Interviewer: What is the target?

Designer: A sensor histidine kinase from Cytophagales, or possibly just one domain of it.

Interviewer: The target sequence reads: TENYEDINLPEMLKEVKSMFEEPIKKTNATIKEDFSEISTIKFAKKNLQSIFHNLLSNAIKYHSPERNPEIFITTKLEENHTILSIQDNGLGMKKEQADKIFSEFKRLHKDVEGSGVGLYLVKRIITSAGGKIEVESEPGKGSIFKVYFKNK

And the starting design, a 93-residue minibinder, reads: MERLKKLMRELKAAATALYEAGDWEGHGEAIDTIKEILSNPDYDFDPNSDHFSMISAAVQKLNLAYFSKGKNTKKDGAKFYRKFMKLVNKALA

Structure prediction before any mutation:
């Protein structure tokens, strides 16, 4: 409601991807999207950009040294929520880490420098809008972050 | 809170200077400062506020700085960043 606008997801993704052009090239990352179920989200543009930026950053940052990063970004429209999913084939997390990732400023993986500050910001943004964020992860296989936007 | 808005503006400038300088030593201090600010119970971080927008922009610059580690060597940027972080830390004390 506050500064909300209809945001074109393919355009938002293109803009955010351009910020990571060099790391995408260096890691030979592939990013695929499927916004066929729904291609717009009504939201505050800066906050949606922050969600995309922080989640894409994590997916690239925590890639596995054993393989090229593969990132799949999709939307799914449900009755009460629009779900934005960002799936990677990176390092993944143990269940203990995944259970605590949003409640503490824990690192996603202790071998990679960083913090959970970006994920904390994402959680603050989405919960303030009445939604939620969840993670499914397995060490050595990767993670999927699901951002639930409340439908009006 | 004009004081909080000024603090966030200075933090954004410091994160930008760090990114432009490629100075990795300051990255950890910036992250720790952001955690301290976000953990302060006296502050209400409304995602629609200007100060949240500024801290979000600072985090985005730090995300990008991670990938520029050791590549950008604008020498004066690191000194500039440390000067600003001293001011930020004093204001938080």

Where do they meet?

Designer: On a helical surface of the target. The binder's second helix lies against target Phe105, Val117 and Tyr120, and the following loop reaches Arg124, Ile125 and Ser128. Its third helix runs from target Leu121 past His53 to Phe20. All the structures and binding changes here are computed predictions, not measurements. Each mutant is compared with the template, meaning the best design so far.

Interviewer: Does Ser39Glu + Phe45Asp reduce the binder's affinity?

Designer: No, it is predicted to raise it. In the second helix, Ser39 only grazes target Phe105, whereas the longer Glu39 packs against target His109 and hydrogen-bonds to it. In the loop, Phe45 has a backbone hydrogen bond to target Arg124, while negatively charged Asp45 forms a salt bridge with it. Binder Ser53 also gains a hydrogen bond to target Lys46, and packing on target Leu121 shifts from Leu38 to Ile55. Either mutation could be responsible, and both enter the template.

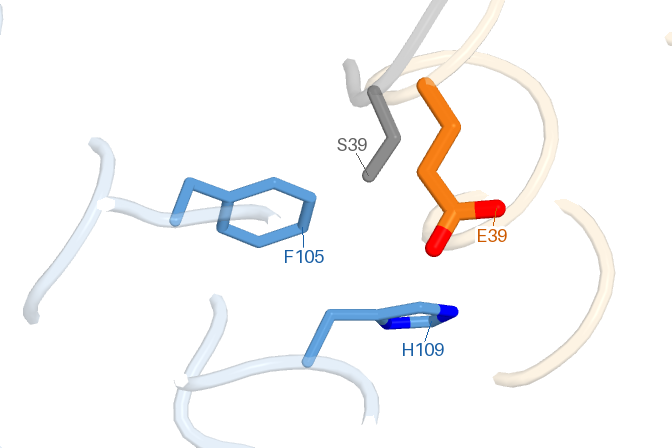
Ser39Glu near target Phe105 and His109, with the old side chain gray, the new one orange and target residues blue. These views use one predicted model apiece and draw its polar contacts as dashes; the discussion ignores those that don't recur across predictions.

Interviewer: Does the Leu38Glu + Pro47Tyr mutant bind less well than the template?

Designer: Yes, far less well in the prediction, which finds no reliable binding arrangement. Leu38 rests on target Phe105 and Tyr120, and the loop's Pro47 on target Ile125 and Ser128. A charge against aromatic rings could be costly, as could a bulky ring replacing compact proline, but I can't separate the two.

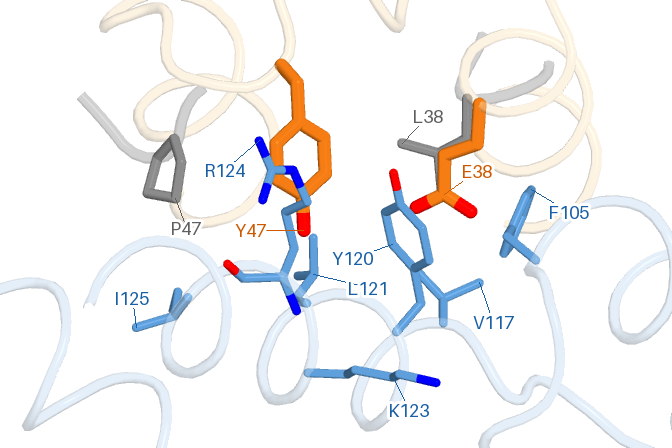
Leu38Glu + Pro47Tyr laid onto the earlier design's pose, near target Phe105, Tyr120, Arg124 and Ile125.

Interviewer: In what direction, if any, would Ser53Asp move binding?

Designer: Upward, as modelled. In the binder's third helix, the serine's hydrogen bond to target Lys46 becomes a salt bridge, and Glu39 picks up packing on target Lys106. Aspartate suits a positive neighbour, though that doesn't establish the bridge as the cause. Asp53 joins the template.

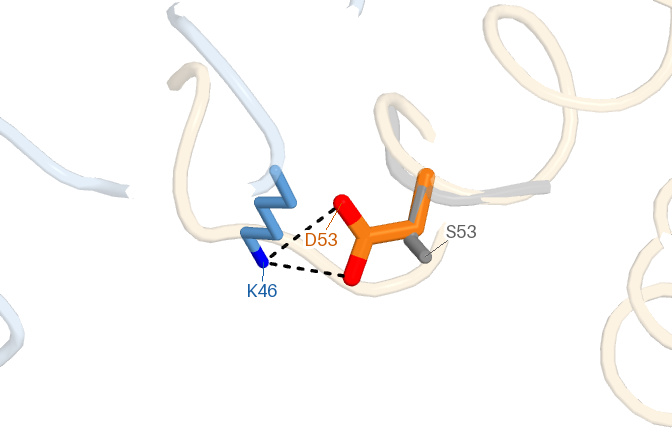
Ser53Asp beside target Lys46.

Interviewer: Does the Lys35Arg mutant bind less or more avidly?

Designer: Less avidly, by prediction. Lys35, in the second helix, packs on target Phe105 and Val117. Arginine keeps only the Phe105 contact, and binder Glu39 loses its own contact with that ring. The charge is unchanged, so I suspect arginine's broader tip fits less well. Lysine stays.

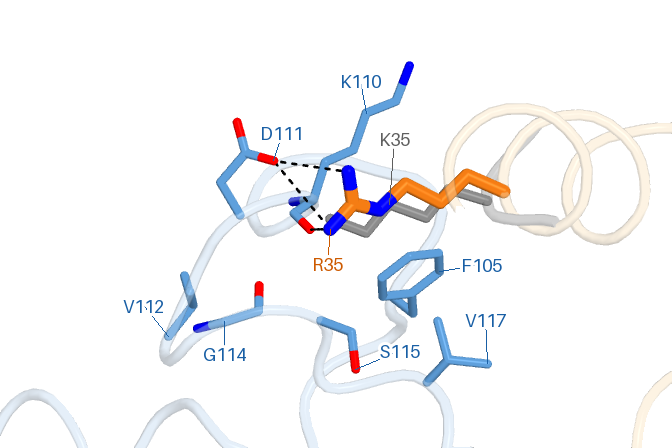
Lys35Arg with target residues including Phe105 and Val117.

Interviewer: Does Asp45Tyr + Val59Glu weaken binding?

Designer: Yes, the predicted loss is large, and the binder has no dependable placement. Tyrosine can't reproduce Asp45's salt bridge to target Arg124. Glutamate puts a charge in the third helix where Val59 packs on target Val117 and Leu121. Burying a carboxylate there seems unfavorable, but neither mutation is isolated.

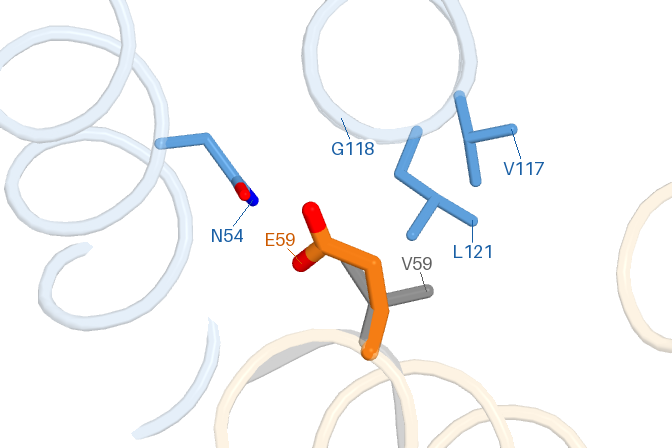
Val59Glu with target Asn54, Val117, Gly118 and Leu121.

Interviewer: Does Ile34Leu reduce affinity?

Designer: Yes, computed affinity falls. Ile34, in the second helix, just brushes target Val117, and leucine makes no lasting contact. Binder Lys35 also loses its packing on target Phe105, and Glu39 on target Lys106. Moving the side chain's branch point may unsettle how this helix sits. We keep isoleucine.

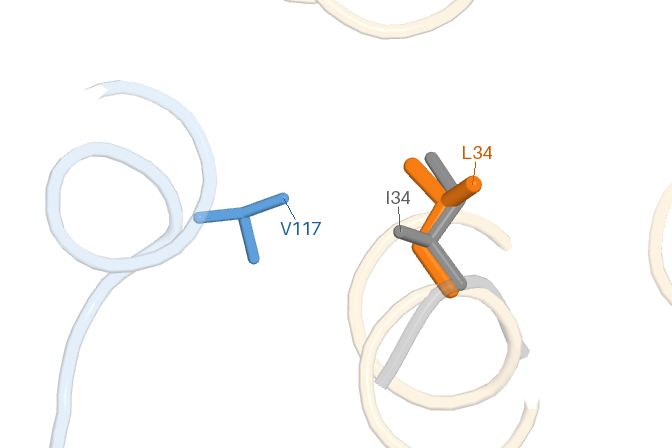
Ile34Leu near target Val117.

Interviewer: Does the Pro47Asn mutant bind less well than the template?

Designer: Yes, it is expected to bind far less well, and no convincing complex emerges. This time the loop mutation stands alone. Proline packs on target Ile125 and Ser128, and asparagine's polar amide may be awkward to accommodate there. Without a trustworthy structure, that remains an inference.

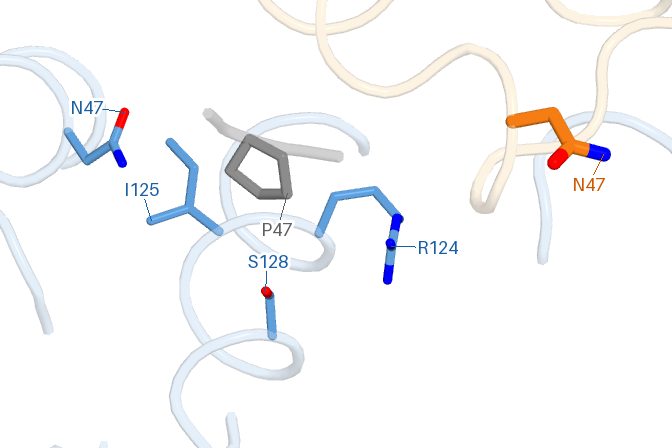
Pro47Asn laid onto the earlier design's pose, with target Asn47, Arg124, Ile125 and Ser128.

Interviewer: Which way, if any, would Glu39Asp move binding?

Designer: Downward, the prediction says. In the current template Glu39 packs on target Phe105 and Lys106, while aspartate only skims Lys106. It has the same charge but is a carbon shorter, which suggests that reach matters. Glutamate remains.

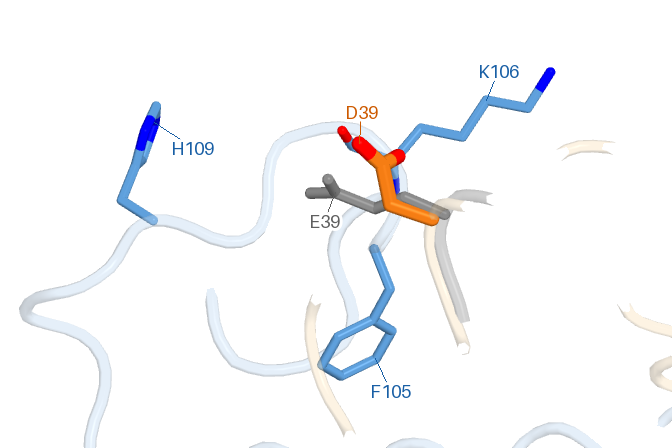
Glu39Asp with target Phe105, Lys106 and His109.

Interviewer: Is binding less or more avid with Lys61Phe in the binder?

Designer: More avid, as computed. Neither side chain at this third-helix position touches the target consistently. Binder Ile34 now packs on target Val117, so the effect may be indirect, but the contacts don't really explain it. Phe61 goes into the template.

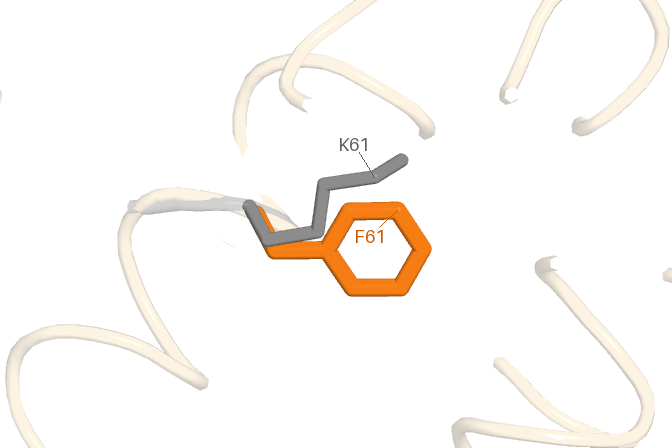
The binder's Lys61Phe, with no target residue close enough to be drawn.

Interviewer: Does Asp45Glu + Asn48Arg weaken binding?

Designer: No, predicted binding looks about the same. Glu45 keeps the packing and salt bridge with target Arg124, but loses the backbone hydrogen bond. Further along the loop, Asn48 lightly touches target Lys46 and Asn47, whereas Arg48 packs on target Glu2. The pair is tolerated, though the effects could offset each other. Neither is kept.

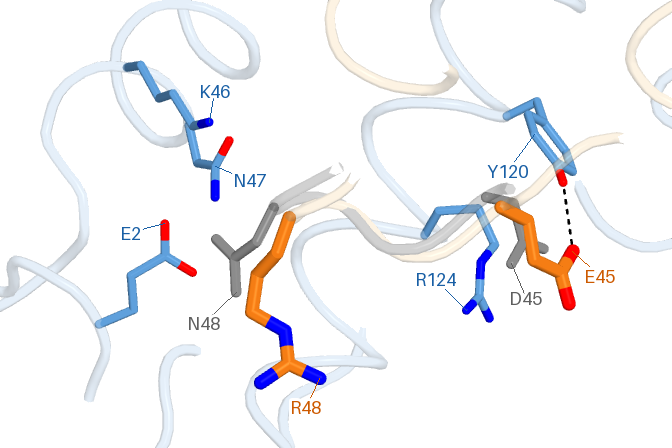
Asp45Glu + Asn48Arg with target Glu2, Lys46, Asn47, Tyr120 and Arg124.

Interviewer: Does Pro47Ser reduce affinity?

Designer: No, modelled affinity stays roughly as it is. Proline here packs on target Arg124, Ile125 and Ser128. Serine retains only Ile125, while binder Lys35 gains a hydrogen bond to the backbone of target Phe105. So the proline ring isn't indispensable, and polarity alone can't explain the asparagine result. Small size may be what matters. The template keeps proline.

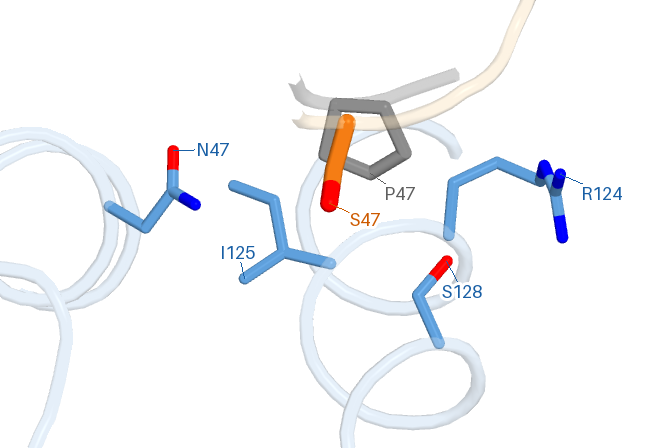
Pro47Ser with target Asn47, Arg124, Ile125 and Ser128.

Interviewer: Does the Phe80Tyr mutant bind less well than the template?

Designer: No, about as well, by prediction. Either ring, projecting from the binder's fourth helix, packs on target Met19, and tyrosine's hydroxyl adds a hydrogen bond to target Gln49. That bond may merely repay the cost of taking both groups away from water. Phenylalanine stays.

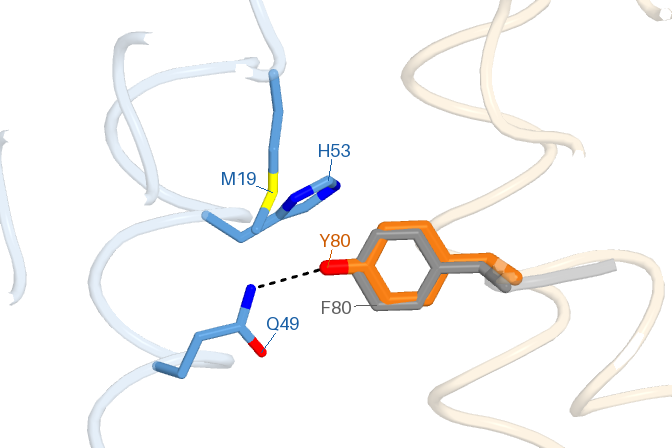
Phe80Tyr with target Met19, Gln49 and His53.

Interviewer: In what direction, if any, would Lys35His + Pro47Tyr move binding?

Designer: Steeply downward in the prediction, with no credible docked arrangement. Lys35 now packs on target His109 and Val117, and shorter, stiffer histidine may not manage that. Tyrosine again replaces the proline lying against target Ile125. Both mutants carrying Tyr47 fare very badly, which fits a size limit, but each has a second mutation.

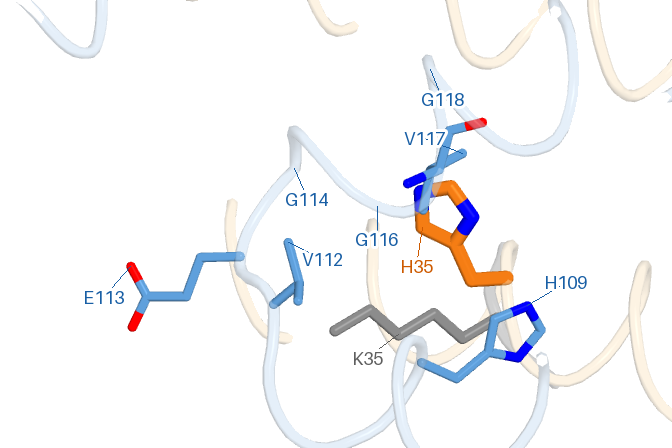
Lys35His laid onto the earlier design's pose, with target residues including His109 and Val117.

Interviewer: Does the Glu39Gln mutant bind less or more avidly?

Designer: It is predicted to bind about equally. By now Glu39 makes only glancing contact with target Phe105 and Lys106, and glutamine makes none that persists. The charge seems dispensable. Glutamine shares glutamate's length while aspartate doesn't, but such faint contacts can't confirm length as the reason. Glu39 stays.

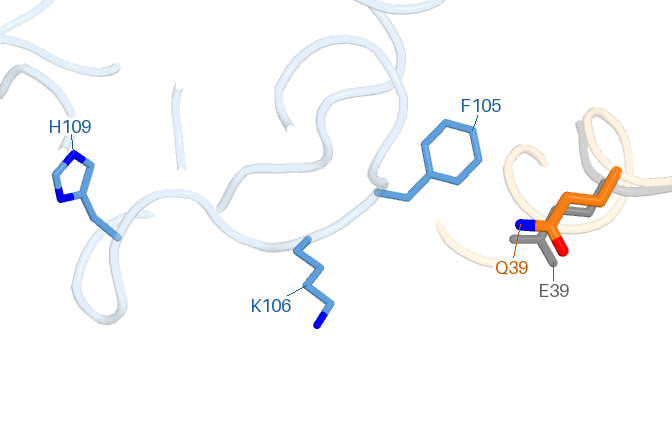
Glu39Gln with target Phe105, Lys106 and His109.

Interviewer: Does Asp53Ala weaken binding?

Designer: No, computed binding is essentially unaffected, although alanine loses the salt bridge to target Lys46 and has no stable contact of its own. That cautions against crediting the earlier gain to the bridge alone. Alanine favors helices, which might compensate, but the contacts don't settle it. We retain aspartate.

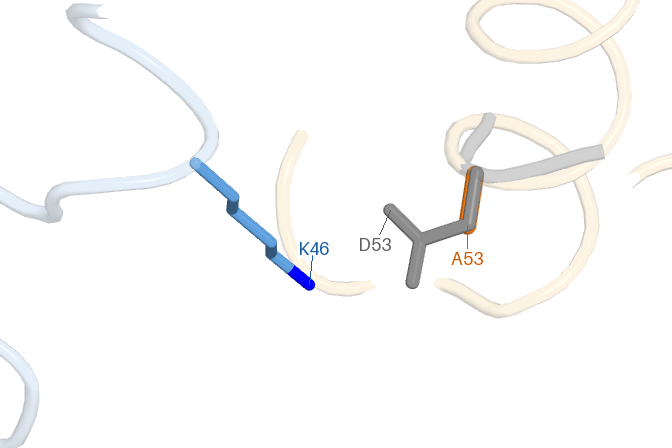
Asp53Ala beside target Lys46.

Interviewer: Does Asp45Pro reduce affinity?

Designer: No, expected affinity is about unchanged. Proline still packs on target Arg124, but gives up both the salt bridge and the backbone hydrogen bond. Packing may be enough here, or proline may compensate by stiffening the loop. The template stays as it is.

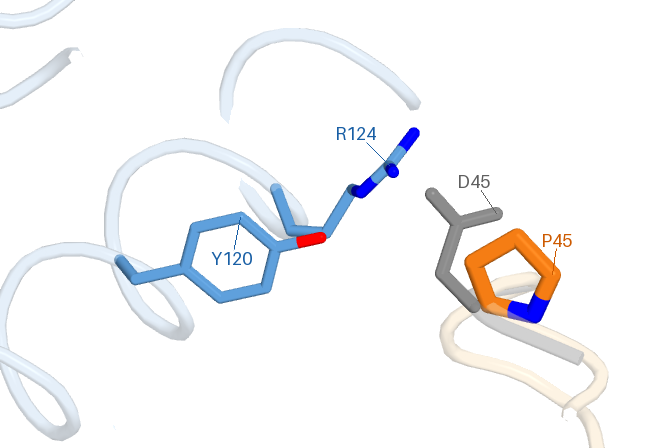
Asp45Pro with target Tyr120 and Arg124.

Interviewer: Which design comes out best overall?

Designer: The one carrying Ser39Glu + Phe45Asp + Ser53Asp + Lys61Phe. It is predicted to bind far better than the start, with a confidently modelled interface.

Its sequence is: MERLKKLMRELKAAATALYEAGDWEGHGEAIDTIKEILENPDYDDDPNSDHFDMISAAVQFLNLAYFSKGKNTKKDGAKFYRKFMKLVNKALA

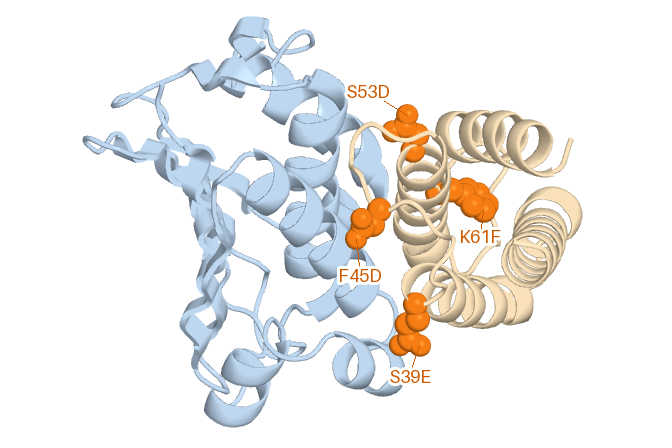
The whole final complex, target pale blue and binder pale orange, with side chains that differ from the start as orange spheres.

Interviewer: So what does this target want from a binder?

Designer: The predictions favor broad hydrophobic packing. Binder Leu38 covers target Phe105 and Tyr120, while Phe52, Ile55 and Val59 gather around target Leu121. Binder Leu64, Phe67 and Phe80 cover the patch at target Met19, Phe20 and Pro23, and Tyr66 lies on target Lys61. Between these patches, the amides of binder Gln60 and Asn63 hydrogen-bond to target Gln49, His53 and Asn54. Most of these positions aren't varied alone, so that advice rests on the modelled structure.

From the mutants, the predictions favor isoleucine at binder position 34, lysine at 35, glutamate or glutamine at 39, compact proline or serine at 47, and phenylalanine over lysine at 61. Aspartates at 45 and 53 complement target Arg124 and Lys46, though either salt bridge can be replaced individually. They argue against Ile34Leu, Lys35Arg, Glu39Asp and especially Pro47Asn. Tyrosine at 47 and charges at 38 or 59 also look best avoided, though that evidence comes only from paired mutations.